A nanobody against a thioredoxin family protein, mutation by mutation

What should a binder do with a tryptophan that sits at the surface of its target? The target here is a thioredoxin family protein from Gammaproteobacteria, perhaps only one domain of it, and the tryptophan belongs to its WCGPC motif, the active-site signature of the family. The binder is a nanobody of 115 residues. Every structure we discuss is modelled and every outcome is computed from such models, so take each statement about binding as a prediction and not a measurement. Numbering simply runs along each chain from its first residue, so it does not follow the usual antibody schemes.

Target sequence: MKKTDSQRSHLQGATVEQTVSQPLKLIWFSAQWCGPCQHMAPIVEATADKYRNQIHTIKVDVNADPKLADDFQIRGIPTLVLMQDGAVIDRQVGATSQAELSQWLAQHLSNQQLPDQHLPAQQ

Starting binder sequence: QVQLVESGGGLVQAGGSLRLSCAASGFTVRDYDSAWYRQAPGKEREWVAAIMRGGGEIKYADSVKGRFTISRDNAKNTVYLQMNSLKPEDTAVYYCYVLAGRTYWGQGTQVTVSA

Backbone model:
């Protein structure tokens, strides 16, 4: 989405700013018929909030947007797709725990922001 | 190539039963999420039942819970919808759906429930 930076002040600078470079995009594919997706929803929402300054998170319902699900070749839900600069850089298929999701995202964020700080958490 | 073929629809009296089949070819149905949808005349297509891949979770729309049962026979590569205690409001075209790298739909099978 292309927009000018002038409207970042809708409440205060404390909100996630649409004009800050968010080099990662997290796309979460789900549907209402997916029990595991419903169990995972609070995990994804909490993680989106935690990383709101670093990752832009989008939820996609595969029935509301079947073309997008087809474009990403979704083989099962829930599926998380991580993108950078318009390209898929990783994905995870199936339900995950909050710890697993956080670790997965931290791997990709340490490669972006803080290369020296990822050392002890990564085996 | 991938194909889904529904069968088992027909005309039945209220209170009756039908079993719908969705025979899949071109992929192993066990490996993907499957669902049944239906569309009544003049209405949007709606989800009815789903069976997740593997030995996965089964879920039903509230309107059919307790009356319909979704199942899968992996040896026959087929998904079923057993419909019991049918009501006139169950009248619709029923569609098989599979999410397998692309969204796939069958051609539909008509179910008509007479009062």
């Amino acid at each position: 989405m292309k927009k000018t930076d002038s409207q970042r002040s809708h409440l205060q600078g404390a909100t996630v700013e649409q004009t800050v470079s968010q080099p990662l995009k997290l796309i979460w594919f789900s549907a209402q018929w997916c029990g595991p997706c419903q169990h995972m929803a609070p995990i994804v929402e909490a993680t989106a909030d935690k990383y709101r300054n670093q990752i832009h998170t989008i939820k996609v319902d595969v029935n509301a947007d079947p073309k997008l699900a087809d474009d990403f070749q979704i083989r099962g839900i829930p599926t998380l797709v991580l993108m950078q600069d318009g390209a898929v850089i990783d994905r995870q298929v199936g339900a995950t725990s909050q710890a697993e999701l956080s670790q997965w995202l931290a791997q990709h964020l340490s490669n972006q922001q803080l290369p020296d700080q990822h050392l002890p958490a990564q085996q | 190539q991938v194909q889904l073929v529904e069968s088992g629809g027909g005309l039945v009296q209220a209170g009756g039963s039908l079993r719908l089949s969705c025979a899949a070819s071109g992929f192993t149905v066990r490996d993907y999420d499957s669902a049944w949808y239906r569309q009544a005349p003049g209405k949007e297509r709606e989800w009815v039942a789903a069976i997740m891949r593997g030995g996965g979770e089964i879920k039903y729309a509230d309107s059919v819970k307790g009356r319909f049962t979704i199942s899968r026979d992996n040896a026959k590569n087929t998904v079923y919808l057993q419909m019991n205690s049918l009501k006139p409001e169950d009248t619709a075209v029923y569609y098989c759906y599979v999410l397998a790298g692309r969204t796939y739909w069958g051609q539909g099978t008509q179910v008509t429930v007479s009062a």

The tryptophan is the target's W33. Which binder residues meet it at the start? Many do: D33 in CDR1, A50, M52 and K59 in CDR2, Y97 in CDR3, and the framework residues Y37 and W47. Around W33 the target offers a mixed surface. G35 and P36 lie on one side, where the binder's M52 and E57 reach P36. The loop I74, R75, G76, I77 receives the binder's L99 and R53. The acidic D70 takes hydrogen bonds from T103 of the binder. We now change the binder one step at a time, always comparing with the best design so far, which we call the reference. At first, the reference is the starting design.

Begin in CDR3 with L99->M. The old leucine packs against the target's I74, G76 and I77. Tell me what L99->M does to predicted affinity for the target. It lowers it, by a large margin, and the reference stays as it is. The model no longer settles on a trustworthy placement for the binder, so we have no new contacts to read. Methionine is hydrophobic too, so loss of greasy character is not the explanation; its more flexible chain may be, but that is a guess.

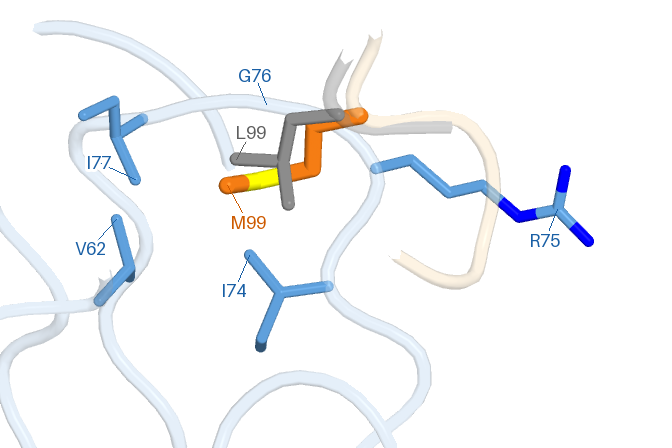
L99M in the binder, with the old side chain in gray, the new one in orange, and target residues including I74, G76 and I77 in blue. Dashes in these pictures mark polar contacts in a single prediction; some don't hold up in repeat predictions, and the text doesn't count them.

Now four mutations together: Y32->W/K59->S/L99->F/T103->N. In the reference, Y32 only brushes the target's R75. K59 hydrogen-bonds to Q38 and to the backbone of Q32, and lies against W33. L99 holds I74, G76 and I77, and T103 hydrogen-bonds to D70 through both its backbone and its side chain. Claim: this variant is a better predicted binder than the reference. Agree or disagree? Agree, it is predicted to bind better, and all four mutations carry forward. F99 keeps the leucine's contacts and adds W33 and V62, W32 packs on R75, S59 hydrogen-bonds to the backbone of W33, and N103 does the same to the backbone of V62. There are losses as well, among them a hydrogen bond from the binder's D33 to the backbone of I77. The broader aromatic contact of F99 probably helps, but this step alone cannot divide the credit among four changes.

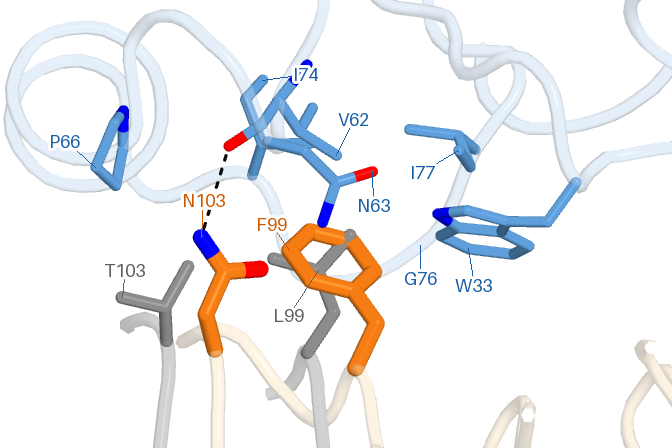
L99F and T103N in the binder, near the target's W33, V62, I74 and I77.

Take W32->G next. The tryptophan, in CDR1, packs on the target's R75. Does removing that side chain cost us anything in predicted binding? No real cost; binding is expected to hold at about the same level, and the reference keeps its W32. Glycine has no side chain and makes no steady contact with the target. The inference is that the contact between W32 and R75 contributes little, even though it looks substantial in the model.

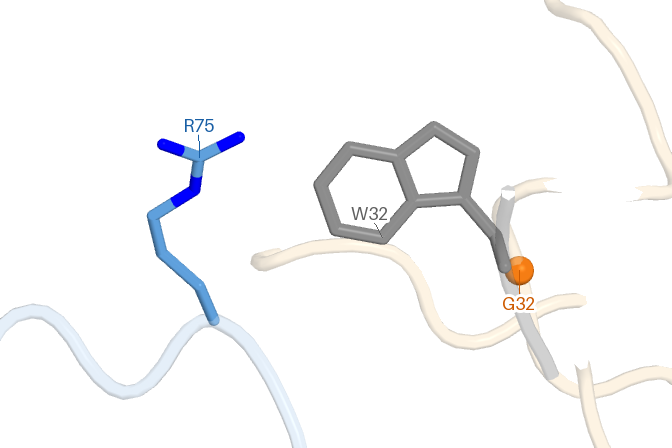
W32G in the binder, near the target's R75.

Move to the middle of the site with Y97->Q. The binder's Y97, in CDR3, packs on W33 and hydrogen-bonds to N63 of the target. Would you be able to tell me whether this mutation damages the interface? Yes, binding likely suffers, and heavily; the reference is unchanged. The model finds no dependable pose for the variant. Glutamine is polar and can still hydrogen-bond, but it has no aromatic ring to set against W33, which is a likely reason for the loss.

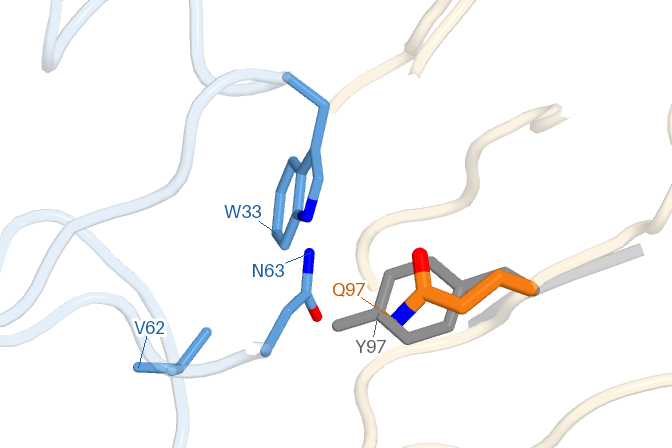
Y97Q in the binder, near the target's W33 and N63.

Back to position 99, with F99->E. The phenylalanine touches W33, V62, I74, G76 and I77, all on the target. What would you expect if this mutation were applied and the binder then tested? Expect much weaker binding, according to the prediction, so F99 stays. Again the binder has no reliable placement. Glutamate brings a negative charge to a patch made largely of hydrophobic side chains, and that mismatch probably accounts for the result.

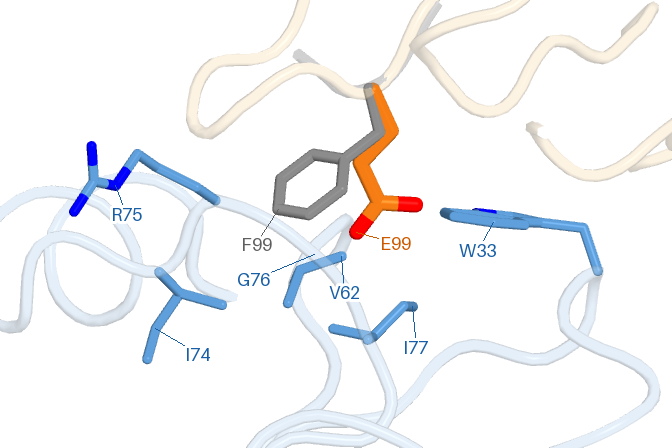
F99E in the binder, with the variant laid onto the earlier design's pose, near the target's W33, V62, I74 and I77.

In CDR2, consider S59->W. The serine is small, and its side chain hydrogen-bonds to the backbone of the target's W33. Tell me what S59->W does to predicted affinity. It lowers it, and the drop is large; the reference keeps S59. No confident arrangement of the two proteins emerges. Tryptophan is far bulkier than serine, so crowding is a reasonable suspicion, though without a pose we cannot see it.

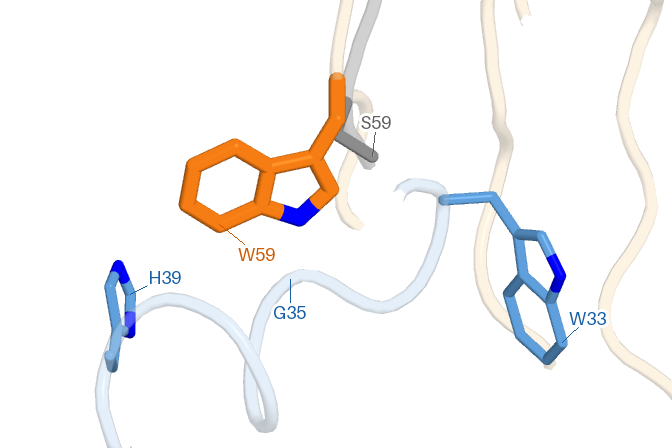
S59W in the binder, near the target's W33, G35 and H39.

Four changes again: A50->W/M52->F/R53->T/R102->N. In the reference A50 packs on W33, while M52 packs on W33, C34 and P36. R53 barely reaches G76 and I77, and R102 forms a salt bridge with the target's D70. Claim: this variant is a better predicted binder than the reference. Agree or disagree? Disagree; it is predicted to bind worse, and none of the four is kept. The binder shifts on the target. W50 now packs on C34, P36 and I77, F52 reaches P36, I77, P78 and G94, and the binder's W47 loses its hold on Q32 and W33. N102 has no charge with which to answer D70, which may contribute, but the four changes cannot be told apart.

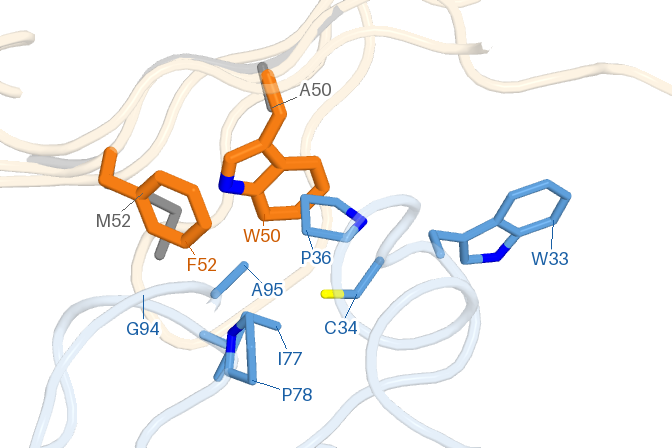
A50W and M52F, with the old binder laid onto the new pose, near the target's W33, P36, I77 and P78.

Return to the binder's Y97, this time with Y97->L. The tyrosine still packs on W33 and hydrogen-bonds to N63. Does this mutation cost us anything in predicted binding? Yes, binding is expected to be lost to a large extent, and Y97 remains. The modelled complex is once more too uncertain to read. Leucine is hydrophobic, whereas glutamine is polar, yet both fail to hold the interface in the predictions. What they share is the lack of an aromatic ring, and leucine cannot replace the hydrogen bond either.

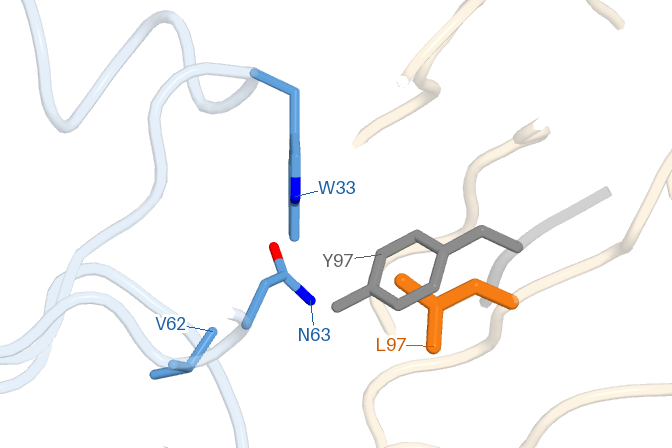
Y97L in the binder, near the target's W33 and N63.

Try CDR1 once more, with W32->V. The tryptophan packs on the target's R75, as before. Would you be able to tell me whether this mutation damages the interface? No, it likely benefits binding: the prediction improves, and V32 enters the reference. Valine makes no steady contact with the target, so the gain does not come from a new touch there. The contacts do not explain it. They do agree with the glycine result on one point, that a large aromatic side chain is not needed here.

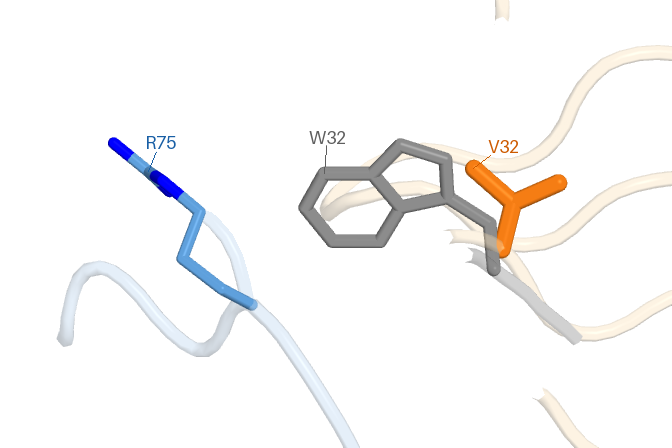
W32V in the binder, near the target's R75.

Now N103->E, late in CDR3. The asparagine side chain hydrogen-bonds to the backbone of the target's V62. What would you expect if this mutation were applied and tested? Expect far weaker binding, on the prediction, and N103 stays. The pose is lost. The starting residue at this position touched D70, so a plausible reason is that glutamate places a second negative charge near that aspartate.

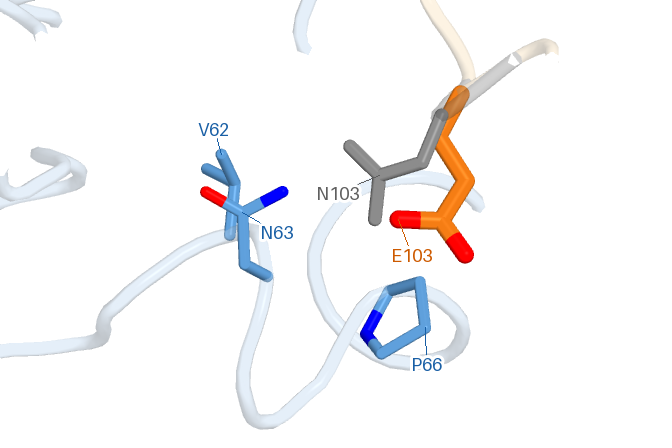
N103E in the binder, near the target's V62, N63 and P66.

Here is another group: A35->Y/M52->F/F99->E/G101->W. In the reference, A35 grazes W33, M52 packs on W33, C34 and P36, F99 covers W33, V62, G76 and I77, and G101 lightly touches I74 and R75. Tell me what the four together do to predicted affinity. They lower it, and the reference is unchanged. The model moves the binder to a different part of the target, where F52 packs on Q12, E99 on I58, and W101 on R52, with W101 also hydrogen-bonding to D49. F99->E puts a charge where a hydrophobic ring had been, which may help to dislodge the binder, but the other three changes could also matter.

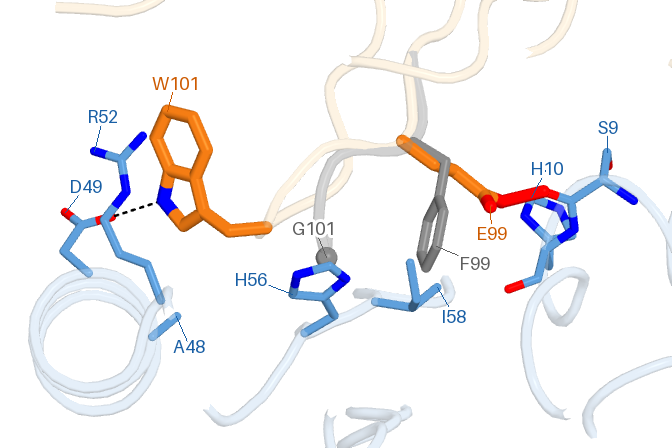
F99E and G101W, with the old binder laid onto the new pose, near the target's D49, R52 and I58.

Position 59 comes back with S59->K. The serine still hydrogen-bonds to the backbone of W33. Claim: the lysine variant is a better predicted binder than the reference. Agree or disagree? Disagree; it is predicted to bind much worse, so S59 is retained. No trustworthy pose results. This is curious, because the starting design carries K59 and has readable contacts there. Lysine, like tryptophan, is larger than serine, and the surroundings now include F99 and N103, so perhaps the altered loop leaves less room.

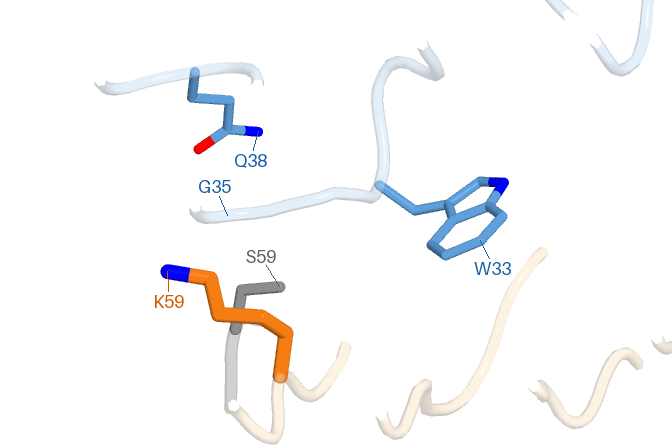
S59K in the binder, near the target's W33, G35 and Q38.

What about G101->Y? The glycine, in CDR3, barely meets the target's I74 and R75. Does this mutation cost us anything in predicted binding? Yes, some binding is expected to be lost, and G101 stays. Yet Y101 packs on R75, so by the contacts alone the interface has gained something. An added contact is not always an added benefit. The bulk of tyrosine may disturb the loop, but the contacts do not show this.

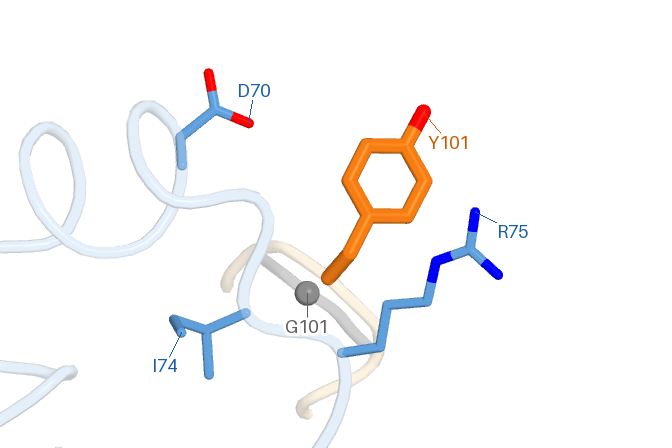
G101Y in the binder, near the target's D70, I74 and R75.

One more question for the binder's Y97, now with Y97->S. The tyrosine packs on W33 and hydrogen-bonds to both W33 and N63. Would you be able to tell me whether this mutation damages the interface? Yes, binding likely suffers, again by a large margin, and the reference keeps its tyrosine. No reliable pose is found. Serine retains a hydroxyl but loses the ring, so a hydroxyl alone does not appear to be enough.

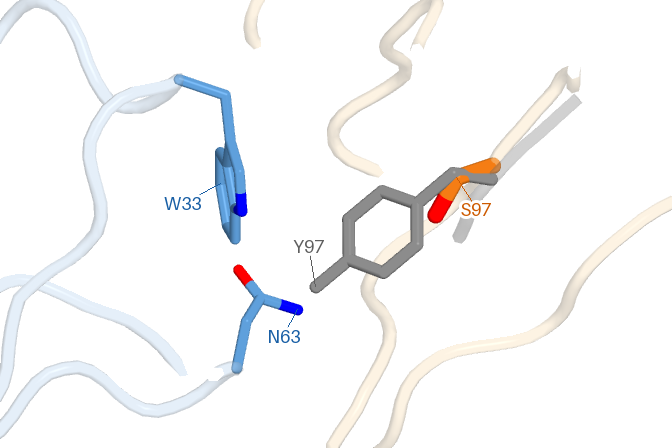
Y97S in the binder, near the target's W33 and N63.

Beside F99 sits A100, and the mutation is A100->N. The alanine only skims the target's R75. What would you expect if this mutation were applied and tested? Expect stronger binding, probably: the prediction improves, and N100 joins the reference. N100 also does no more than skim R75, so the contacts give no explanation. Asparagine is more polar than alanine and may suit the edge of the interface better, but that is only a possibility.

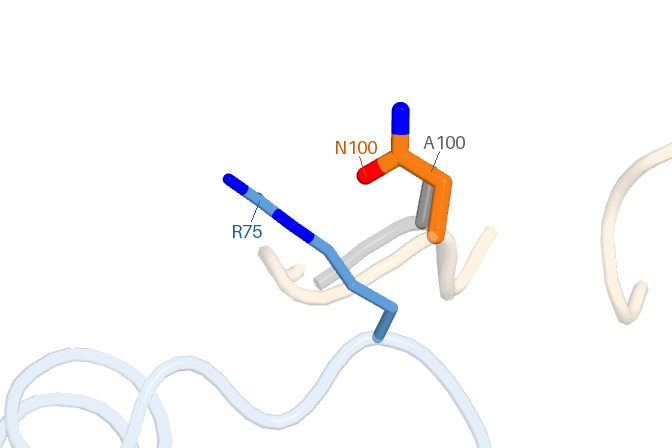
A100N in the binder, near the target's R75.

Turn to R30->G in CDR1. The arginine has no steady contact with the target. Tell me what this mutation does to predicted affinity. It leaves it about unchanged, and R30 stays in the reference. Glycine makes no steady contact either. A residue that does not meet the target can often be changed with little effect on binding, and this prediction fits that idea.

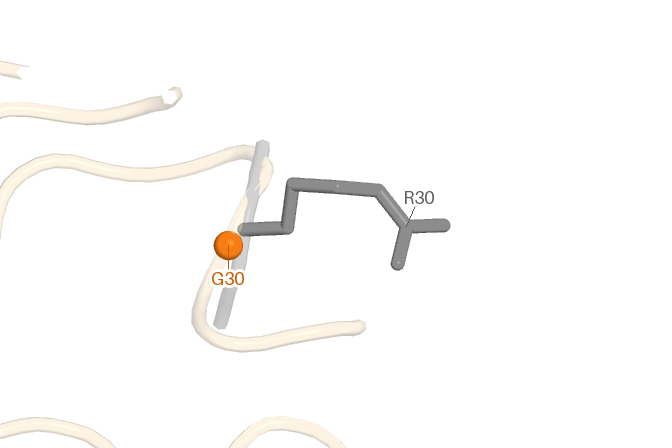
R30G in the binder, with no target residue close enough to be drawn.

Four mutations arrive together: G55->D/F99->L/N100->A/R102->K. G55 has no steady contact, F99 packs on W33, V62, G76 and I77, N100 skims R75, and R102 keeps its salt bridge with the target's D70. Claim: this variant is a better predicted binder than the reference. Agree or disagree? Disagree; it is predicted to bind far worse, and nothing is carried forward. L99 regains I74 but gives up W33 and V62, and K102 packs on D70 without the listed salt bridge. The binder's Y97 also loses its hydrogen bond to W33. The smaller reach of leucine is one candidate cause, and the set as a whole cannot tell us more.

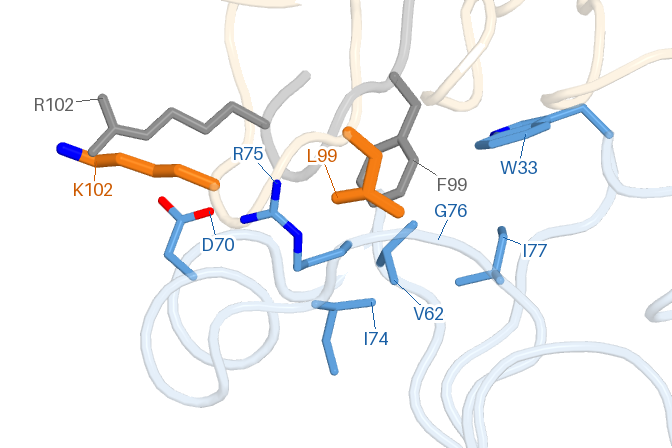
F99L and R102K in the binder, near the target's W33, V62, D70 and I74.

So let us ask about F99->L by itself, with the phenylalanine packing on the same four target residues. Does this mutation cost us anything in predicted binding? Yes, a great deal of binding is expected to be lost, and F99 stays. L99 packs on I74, G76 and I77 but not on W33 or V62. Elsewhere the binder's D33 and R53 both hydrogen-bond to the backbone of I77, as they do in the starting design, while Y97 loses its hydrogen bond to W33. This one mutation is therefore enough for a large predicted drop, and the likely reason is that leucine lacks the broad aromatic surface that reaches W33.

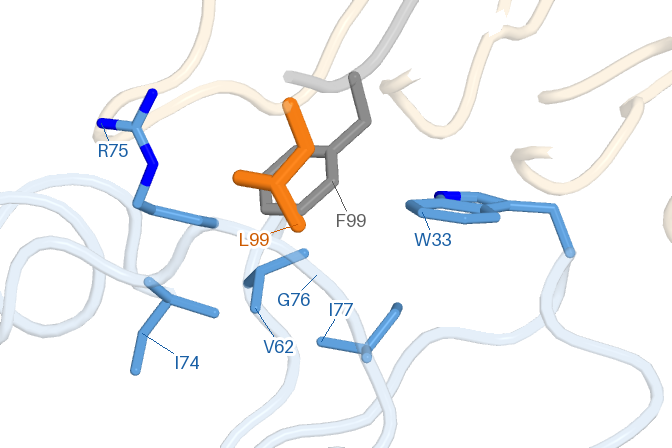
F99L in the binder, near the target's W33, V62, I74 and I77.

Look now at D33->S in CDR1. The binder's D33 packs on the target's W33. Would you be able to tell me whether this mutation damages the interface? Yes, binding likely suffers, and severely, so D33 is kept. But S33 still packs on W33. The one listed loss lies elsewhere, a hydrogen bond from the binder's E57 to H39 of the target. That seems small beside the size of the drop. Removing the negative charge of the aspartate may matter, though the contacts do not show how.

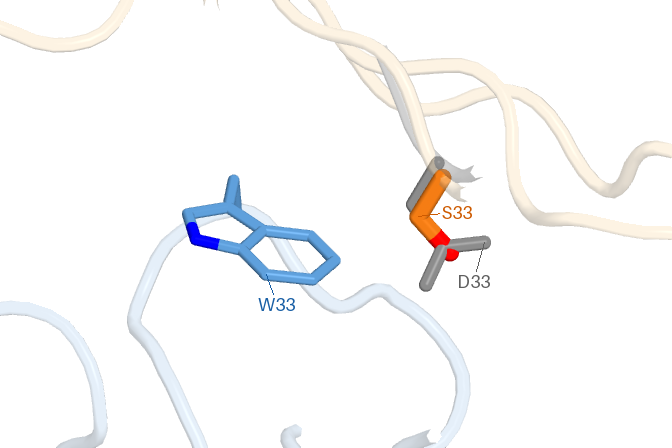
D33S in the binder, near the target's W33.

Where does this leave us? The best design is the reference that includes N100. Compared with the starting binder it carries Y32->V, K59->S, L99->F, A100->N and T103->N, and it is predicted to bind far better.

Final binder sequence: QVQLVESGGGLVQAGGSLRLSCAASGFTVRDVDSAWYRQAPGKEREWVAAIMRGGGEISYADSVKGRFTISRDNAKNTVYLQMNSLKPEDTAVYYCYVFNGRNYWGQGTQVTVSA

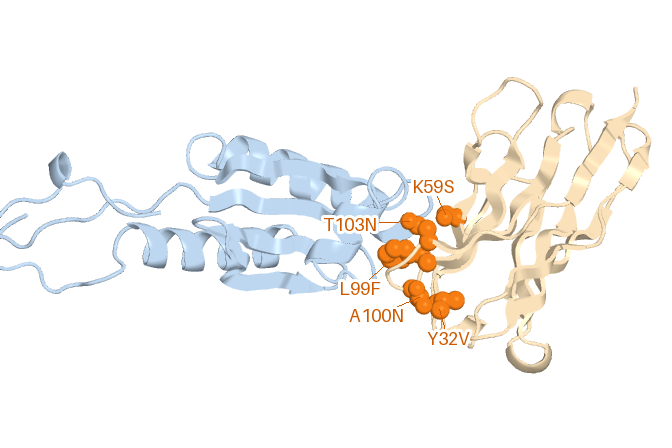
The whole final complex, with the target in pale blue, the binder in pale orange, and the side chains that differ from the start as orange spheres.

What, then, does this target want from a binder? The predictions favor an aromatic cluster around the target's W33. At position 97 they favor tyrosine: glutamine, leucine and serine all bring a large loss, and none of them has a ring. Phenylalanine was not tried there, so the value of the hydroxyl remains open. At 99 they favor phenylalanine, which spans W33, V62, G76 and I77. Leucine falls well short of it, glutamate does too, and methionine falls well short even of leucine in the starting design.

Around this cluster, the predictions favor restraint. Position 59 does best with a small serine that hydrogen-bonds to the backbone of W33; lysine and tryptophan are both costly once F99 and N103 are present. Position 101 favors glycine over tyrosine, even though tyrosine adds a contact. Position 103 favors asparagine over glutamate, and an acidic side chain near D70 is best avoided. Whether asparagine beats the original threonine is less certain, because that change came with three others. Position 33 favors aspartate over serine, for reasons the contacts leave unclear.

Some positions need less attention. At 32, valine does better than tryptophan and glycine does about as well as tryptophan, so a large side chain against R75 is not required. At 30, glycine is as good as arginine. At 100, asparagine is favored over alanine, without an explanation. The salt bridge from the binder's R102 to D70 and the contacts of A50 and M52 look worth keeping, but they were altered only in groups, so the evidence for each is weak. The general lesson is to judge a mutation by how it suits its surroundings, and not by the number of contacts it adds.